Researcher: The target is a LAGLIDADG homing endonuclease domain-containing protein from Candidatus Sungbacteria, possibly just one domain of it. Its site spans several strands, neighbouring loops and a little helix.

The target sequence is: MKGALANRQKKEAAIASYKEAGQREISALSFREVLLTGVALYWAEGSRKSKFAFTNSEPAMVAFMAYWLEHIFGIKKEEFMPRIFINAIHEPRIRKVVRFWSDFLGVSVRQFGKPVLLKGRPKKIYENHEHYYGVLALGVRRSGNLKYRVLGLIDALKSAEKISPA

The starting minibinder, 85 residues long, is: MSLSKESKEKILELIAEFEDEWKEEAKERAKEEGKDQEEYADAVETLGIMADANSEMKELALEELKDISPEFLEILEKILEKYLS

This is the structural model for those sequences.
Amino acid sequence: MKGALANRQKKEAAIASYKEAGQREISALSFREVLLTGVALYWAEGSRKSKFAFTNSEPAMVAFMAYWLEHIFGIKKEEFMPRIFINAIHEPRIRKVVRFWSDFLGVSVRQFGKPVLLKGRPKKIYENHEHYYGVLALGVRRSGNLKYRVLGLIDALKSAEKISPA
Amino acid sequence: MSLSKESKEKILELIAEFEDEWKEEAKERAKEEGKDQEEYADAVETLGIMADANSEMKELALEELKDISPEFLEILEKILEKYLS
Repeated sequence: MKGALANRQKKEAAIASYKEAGQREISALSFREVLLTGVALYWAEGSRKSKFAFTNSEPAMVAFMAYWLEHIFGIKKEEFMPRIFINAIHEPRIRKVVRFWSDFLGVSVRQFGKPVLLKGRPKKIYENHEHYYGVLALGVRRSGNLKYRVLGLIDALKSAEKISPA
Repeated sequence: MSLSKESKEKILELIAEFEDEWKEEAKERAKEEGKDQEEYADAVETLGIMADANSEMKELALEELKDISPEFLEILEKILEKYLS
């Protein structure tokens, strides 16, 4: 029985070790690294046809994209138009959900659109999750030119020559 | 009275591409039927956001179209017919 405990401890130690290594390797991001990371994330999760919006359920990723908008494109926090999508089973918690995103992003609750309570049955676990805060769509006021700038950067990224860094 | 999956997908595609036009048309038809114009415009906007986000959100938009009111569904059908004509 000693072998099973030792294997778990080895796995946990390895995970911690690679977490430490990753933190050291990334450390801080330059302006260009932030720019490219946000372009890649918008390429994956951003709207293409409709108005500018980045949509994701992971708070840290949405916060990164808010930072990206502010520091790469000069968007002010007052220009954000966030909107929450969440299954209607969470309606009793909706004020907590709005407050969570408002506090996490540093964006006034007054800027949030009306939450969208989705009425379909959840496909996954049917349970009340105290720490589930739905999906946030991070929009920006008068964002037509912003969208075109970002789509142009995505197109440039698609065709950019790939050079191995030293 | 339910729309085919293909018609629902077309509605979502058109809303994502022409959201402002669909919002204004939905408001006008809501006015003609004595319904809340801003409520219908907001419903169009939220469908557009979901349809253009990612595949999971698009599937949720398709599910929402199954559960919308008959009055709103009829409005969406009339707007779709205009684009297909």

What lies at the interface?

Modeller: The target's strands offer hydrophobic Phe85, Val116, Leu118 and Val135 alongside Thr55 and Arg83, and a basic loop runs from Gly46 to Lys51. All structures and binding effects here are computed, so they are plausible estimates rather than measurements.

Researcher: Each trial alters the working design, the best binder so far. What does E64D in helix 4 do?

Modeller: Predicted affinity is lower. Binder Glu64 rests against target Leu118 and hydrogen-bonds to the Lys119 backbone. Aspartate keeps the bond but loses Leu118, probably because it is a methylene shorter.

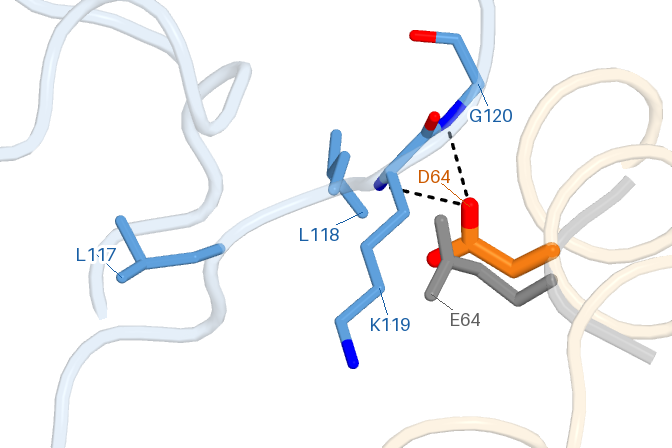
E64D near target Leu118 and Lys119, with the old side chain gray, the new one orange and target residues blue. The close-ups each come from a single predicted structure, whose polar contacts are dashed; the text goes by what most predictions agree on, which may be fewer bonds.

Researcher: What about D42Y/D52E in helix 3?

Modeller: Predicted binding is greatly reduced. Binder Tyr42 trades a salt bridge with target Arg83 for a hydrogen bond, and reaches Gly113 and Lys114. Binder Glu52 keeps the aspartate's hydrogen bonds to the target's Arg48–Ser50 loop. Losing the charge pair or lengthening the loop-binding acid could be responsible.

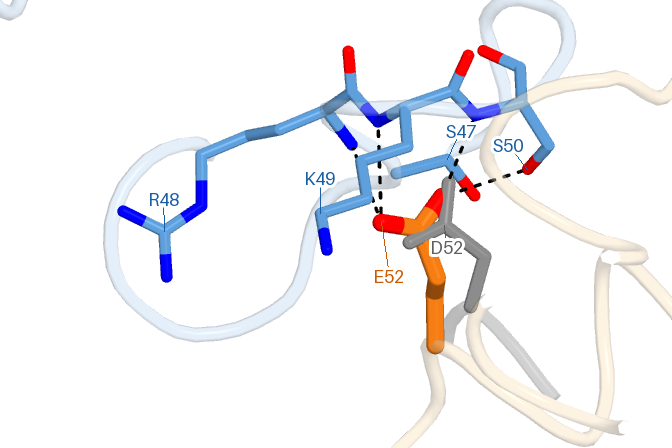
D52E beside target Ser47, Arg48, Lys49 and Ser50.

Researcher: And T46I, in the same helix?

Modeller: It is predicted to strengthen binding, and joins the working design. Threonine touches target Phe85 and Val116, whereas isoleucine lies against Val116 and Arg83. It keeps the branched shape without the hydroxyl, which plausibly suits valine and the arginine's hydrocarbon stem.

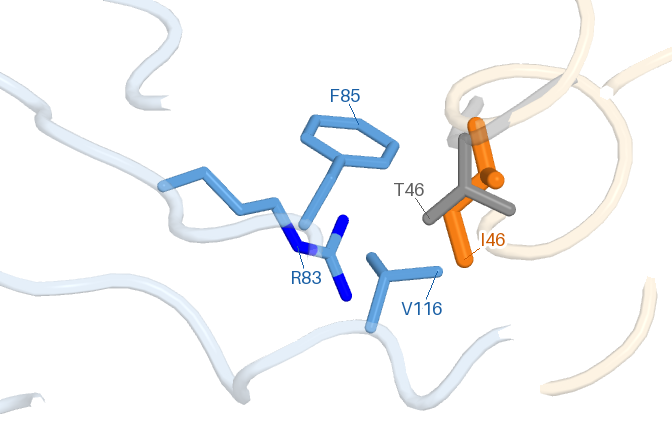
T46I with target Arg83, Phe85 and Val116.

Researcher: How does N54R fare, in the loop after helix 3?

Modeller: It ranks far worse. Binder Asn54 hydrogen-bonds to target Glu45. Arginine instead bonds to the target's Trp43 backbone and presses against Ala44 and Arg48, where like charges may repel. Binder Met50 and Glu64 also lose target Leu118.

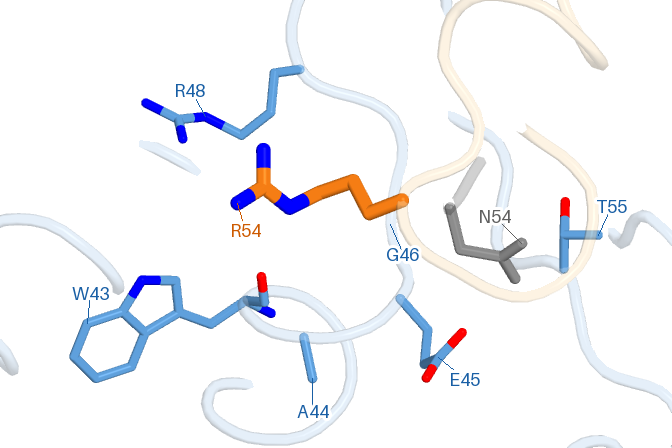
N54R among target Trp43, Ala44, Glu45 and Arg48.

Researcher: What happens with M50I/A53R in helix 3?

Modeller: The pair is predicted to destabilize the complex severely. Binder Met50 normally covers target Phe85 and Leu118, and binder Ala53 meets target Thr55. The variant has no reliably modelled placement, so crowding by arginine or a poor fit of isoleucine is only conjecture.

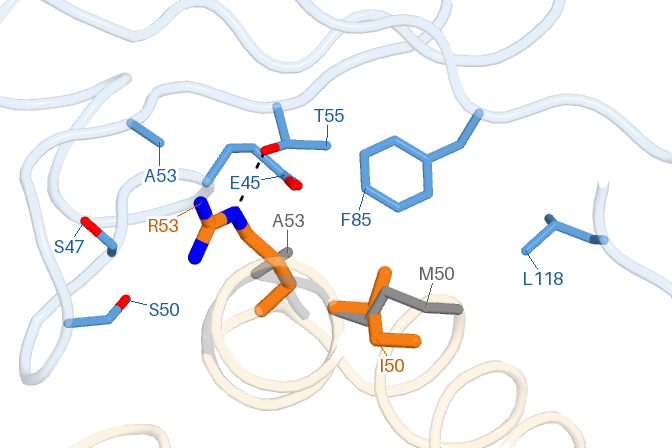
M50I/A53R near target Thr55, Phe85 and Leu118.

Researcher: And E19Q/G48A, in helices 2 and 3?

Modeller: Predicted affinity is higher, and both replacements are carried forward. Binder Glu19 forms a salt bridge with target Lys51, while glutamine lies along that lysine and hydrogen-bonds to Ser50. Binder Asp52 now touches that serine without bonding to its side chain. Binder Ala48, like glycine, only grazes target Ser50 but may steady the helix. Neither replacement can be credited alone.

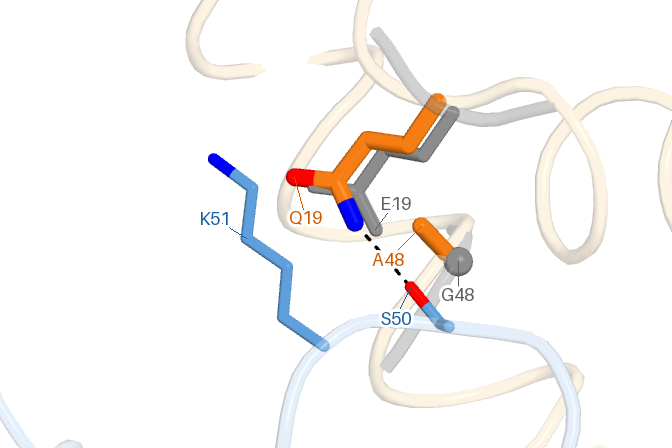
E19Q/G48A beside target Ser50 and Lys51.

Researcher: What follows from A16V/E45N, in helices 1 and 3?

Modeller: The design ranks worse. Binder Ala16 makes a backbone-to-backbone hydrogen bond with target Ser50. Valine touches target Lys49 instead, and binder Gln19 also loses its Ser50 bond, so added bulk may displace the loop. Binder Asn45 gives up the glutamate's faint contact with target Arg83.

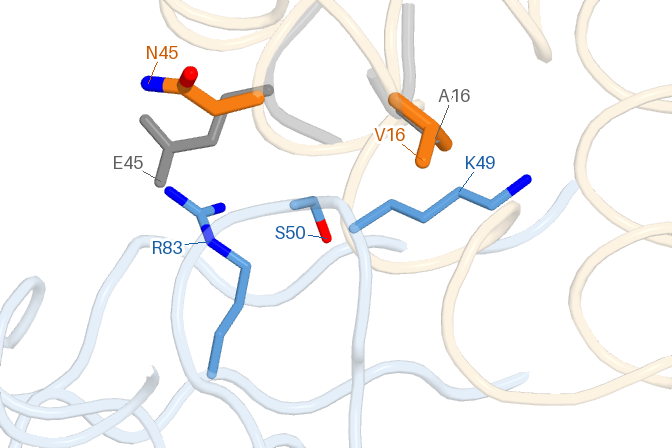
A16V/E45N with target Lys49, Ser50 and Arg83.

Researcher: What does E64Y do?

Modeller: It is predicted to weaken binding. Tyrosine meets target Val116, abandoning Leu118 and the Lys119 backbone, and binder Met50 loses Leu118 too. The ring seems unable to follow glutamate's path.

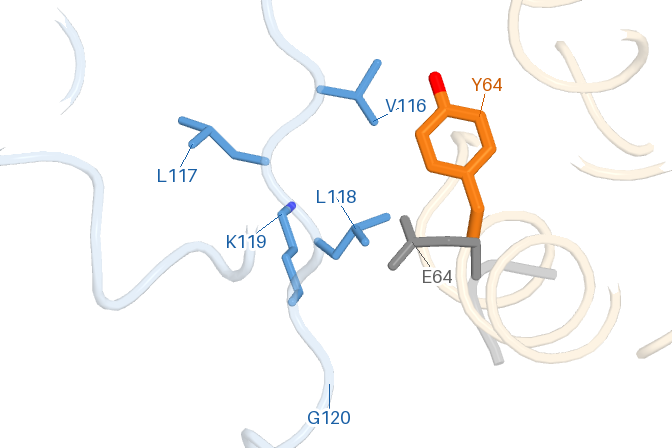
E64Y beside the target stretch from Val116 to Gly120.

Researcher: How about E33L in helix 2?

Modeller: Predicted binding is essentially unchanged. Neither side chain makes lasting contact with the target, which probably explains the tolerance. The working design keeps glutamate.

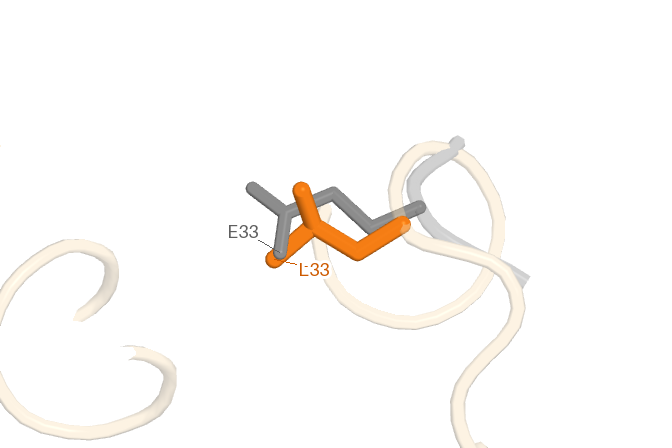
E33L, with no target residue near enough to draw.

Researcher: And A16Q?

Modeller: Predicted affinity is lower. Like valine, glutamine touches target Lys49, while binder residues 16 and 19 lose their hydrogen bonds to target Ser50. This replacement comes alone, strengthening the inference that a small residue fits best here.

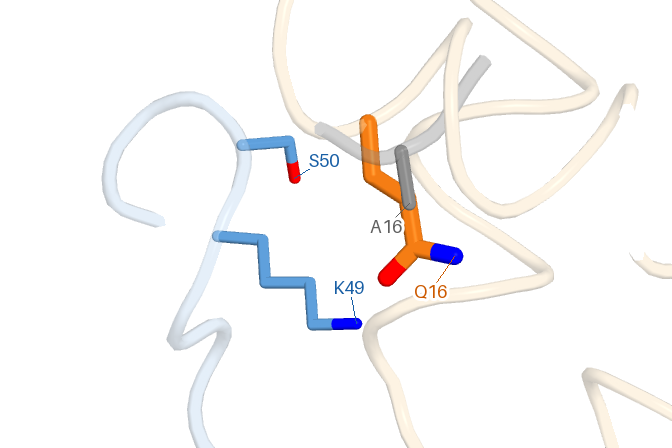
A16Q next to target Lys49 and Ser50.

Researcher: What about A48P/L60M, in helices 3 and 4?

Modeller: Predicted binding is much reduced. Binder Met60 reaches target Leu118 and Val135, where leucine only brushes Leu118. However, Pro48 drops alanine's light touch on target Ser50, and binder Ala16 and Gln19 lose their bonds to that serine. Proline lacks a backbone NH and may distort the helix, though its effect is not isolated.

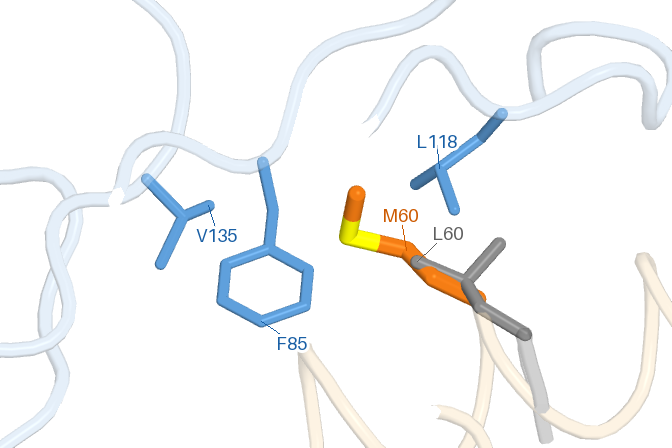
L60M with target Phe85, Leu118 and Val135.

Researcher: How does D20F/I46L, in helices 2 and 3, compare?

Modeller: It ranks far worse. Phenylalanine removes binder Asp20's salt bridge to target Lys51 and finds no stable partner. Leucine keeps target Val116 but exchanges Arg83 for Phe85. Binder Ala16 also loses its bond to target Ser50, so both the loop and strand contacts may suffer.

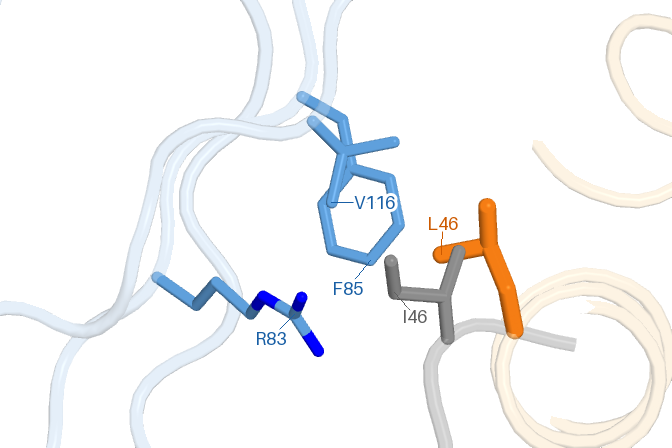
I46L with target Arg83, Phe85 and Val116.

Researcher: And Q19E/E64F?

Modeller: Together they are predicted to weaken binding greatly. Binder Glu19 still touches target Lys51 but lacks glutamine's Ser50 bond. Phenylalanine merely skims target Val116, giving up Leu118 and the Lys119 backbone. As with tyrosine, binder Met50 loses target Leu118, again suggesting a ring fits poorly.

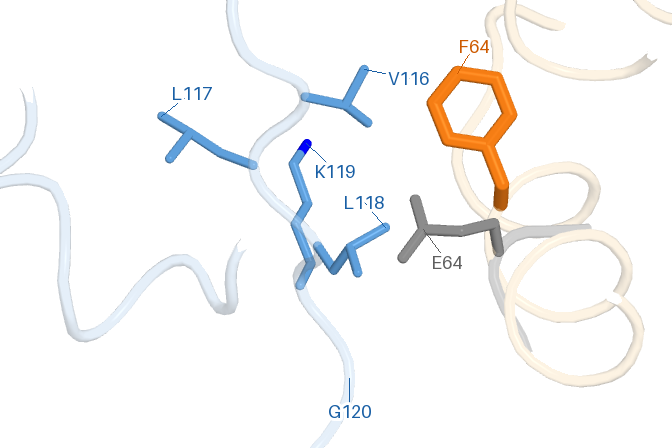
E64F beside the target stretch from Val116 to Gly120.

Researcher: What comes of A53F/D67Y, in helices 3 and 4?

Modeller: Predicted affinity is far lower. Binder Phe53 touches target Thr55, as alanine does, and binder Tyr67 lies against target Lys119 and Gly120, where aspartate scarcely reaches Lys119. Binder Met57 loses target Phe85, so the extra bulk may prop the surfaces apart.

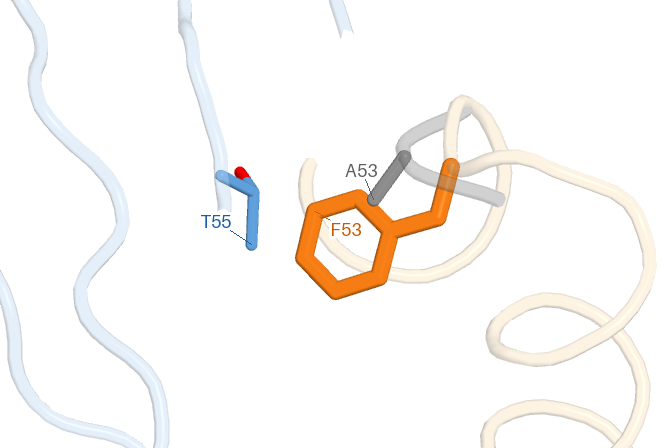
A53F beside target Thr55.

Researcher: What does Q19Y do?

Modeller: It ranks about the same, so glutamine stays. Tyrosine rests against target Ser50 and Lys51 without glutamine's hydrogen bond. Binder Asp52 bonds to the Ser50 side chain instead, and binder Glu45 takes over from Asp20 in pairing with target Lys51. These exchanges may cancel out.

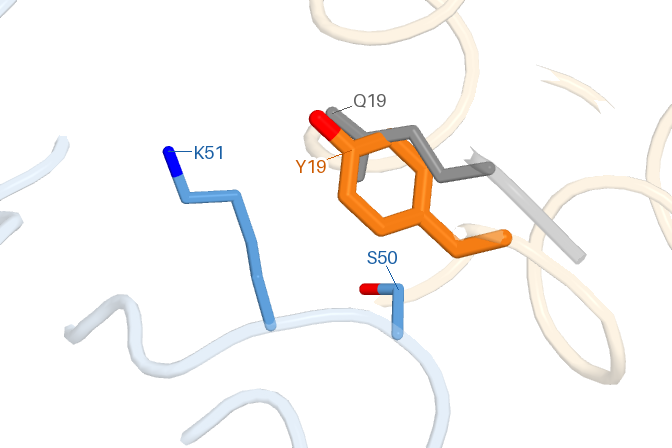
Q19Y with target Ser50 and Lys51.

Researcher: And E13N/I46S, in helices 1 and 3?

Modeller: The combination is predicted to destabilize the complex. Binder residue 13 only grazes target Lys49 either way. Serine touches target Phe85 and Val116 but loses Arg83. Its smaller, polar side chain is a plausible cause, consistent with isoleucine outranking threonine, though the lost charge at 13 could contribute.

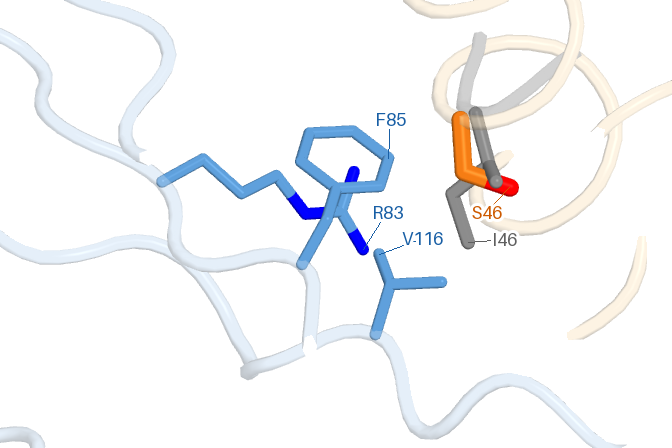
I46S with target Arg83, Phe85 and Val116.

Researcher: How about A16K/M57F, in helices 1 and 4?

Modeller: Predicted binding is sharply reduced, and the contacts explain little of it. Binder Lys16 keeps the backbone bond to target Ser50, although binder Gln19 loses its own. Binder Phe57 meets target Thr55, Phe85 and Val135, just as methionine does. A rigid ring or a positive charge near the basic loop might be unfavorable.

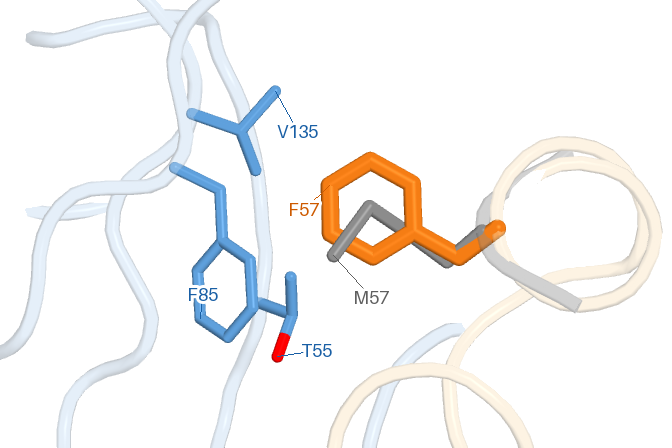
M57F with target Thr55, Phe85 and Val135.

Researcher: What happens with N54S/E64D?

Modeller: It ranks far worse. Serine only brushes target Glu45, losing asparagine's hydrogen bond. Aspartate loses target Leu118 and, this time, the Lys119 backbone bond. Both side chains appear too short.

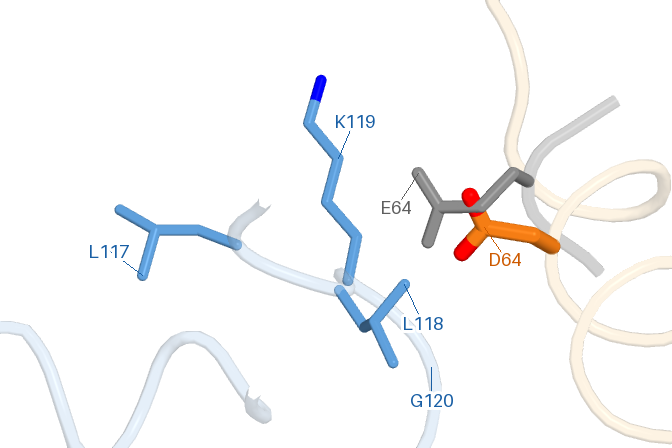
E64D near target Leu118 and Lys119.

Researcher: Which design is best overall?

Modeller: The one carrying E19Q/T46I/G48A, which ranks far better than the start and has a confidently predicted interface.

Its sequence is: MSLSKESKEKILELIAEFQDEWKEEAKERAKEEGKDQEEYADAVEILAIMADANSEMKELALEELKDISPEFLEILEKILEKYLS

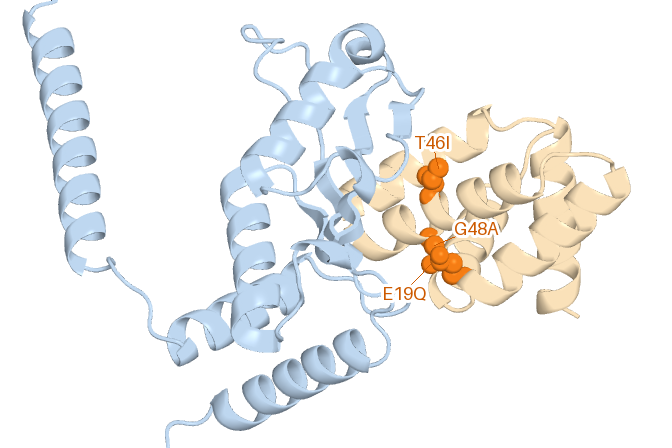
The final complex, with the target pale blue, the binder pale orange and side chains differing from the start as orange spheres.

Researcher: What does this target want from a binder?

Modeller: Over the strands, the predictions favor aliphatic side chains: binder Ile46 against target Arg83 and Val116, Ile49 and Met50 on Phe85, and Met57 across Thr55, Phe85 and Val135. Binder Glu64 has the length to touch target Leu118 while bonding to the Lys119 backbone.

At the basic loop, they favor binder Asp52 bonding to the backbone of target Arg48–Ser50, a small Ala16, and Gln19 together with Ala48, though tyrosine is tolerated at 19. Binder Asp20 and Asp42 pair with target Lys51 and Arg83, and binder Asn54 bonds to target Glu45.

They disfavor a shorter acid or a ring at binder position 64, a larger residue at 16, and arginine at 54. With less certainty, because these replacements come in pairs, they also argue against bulk at 53, a ring at 57, proline in helix 3, and removing the acids at 20 and 42.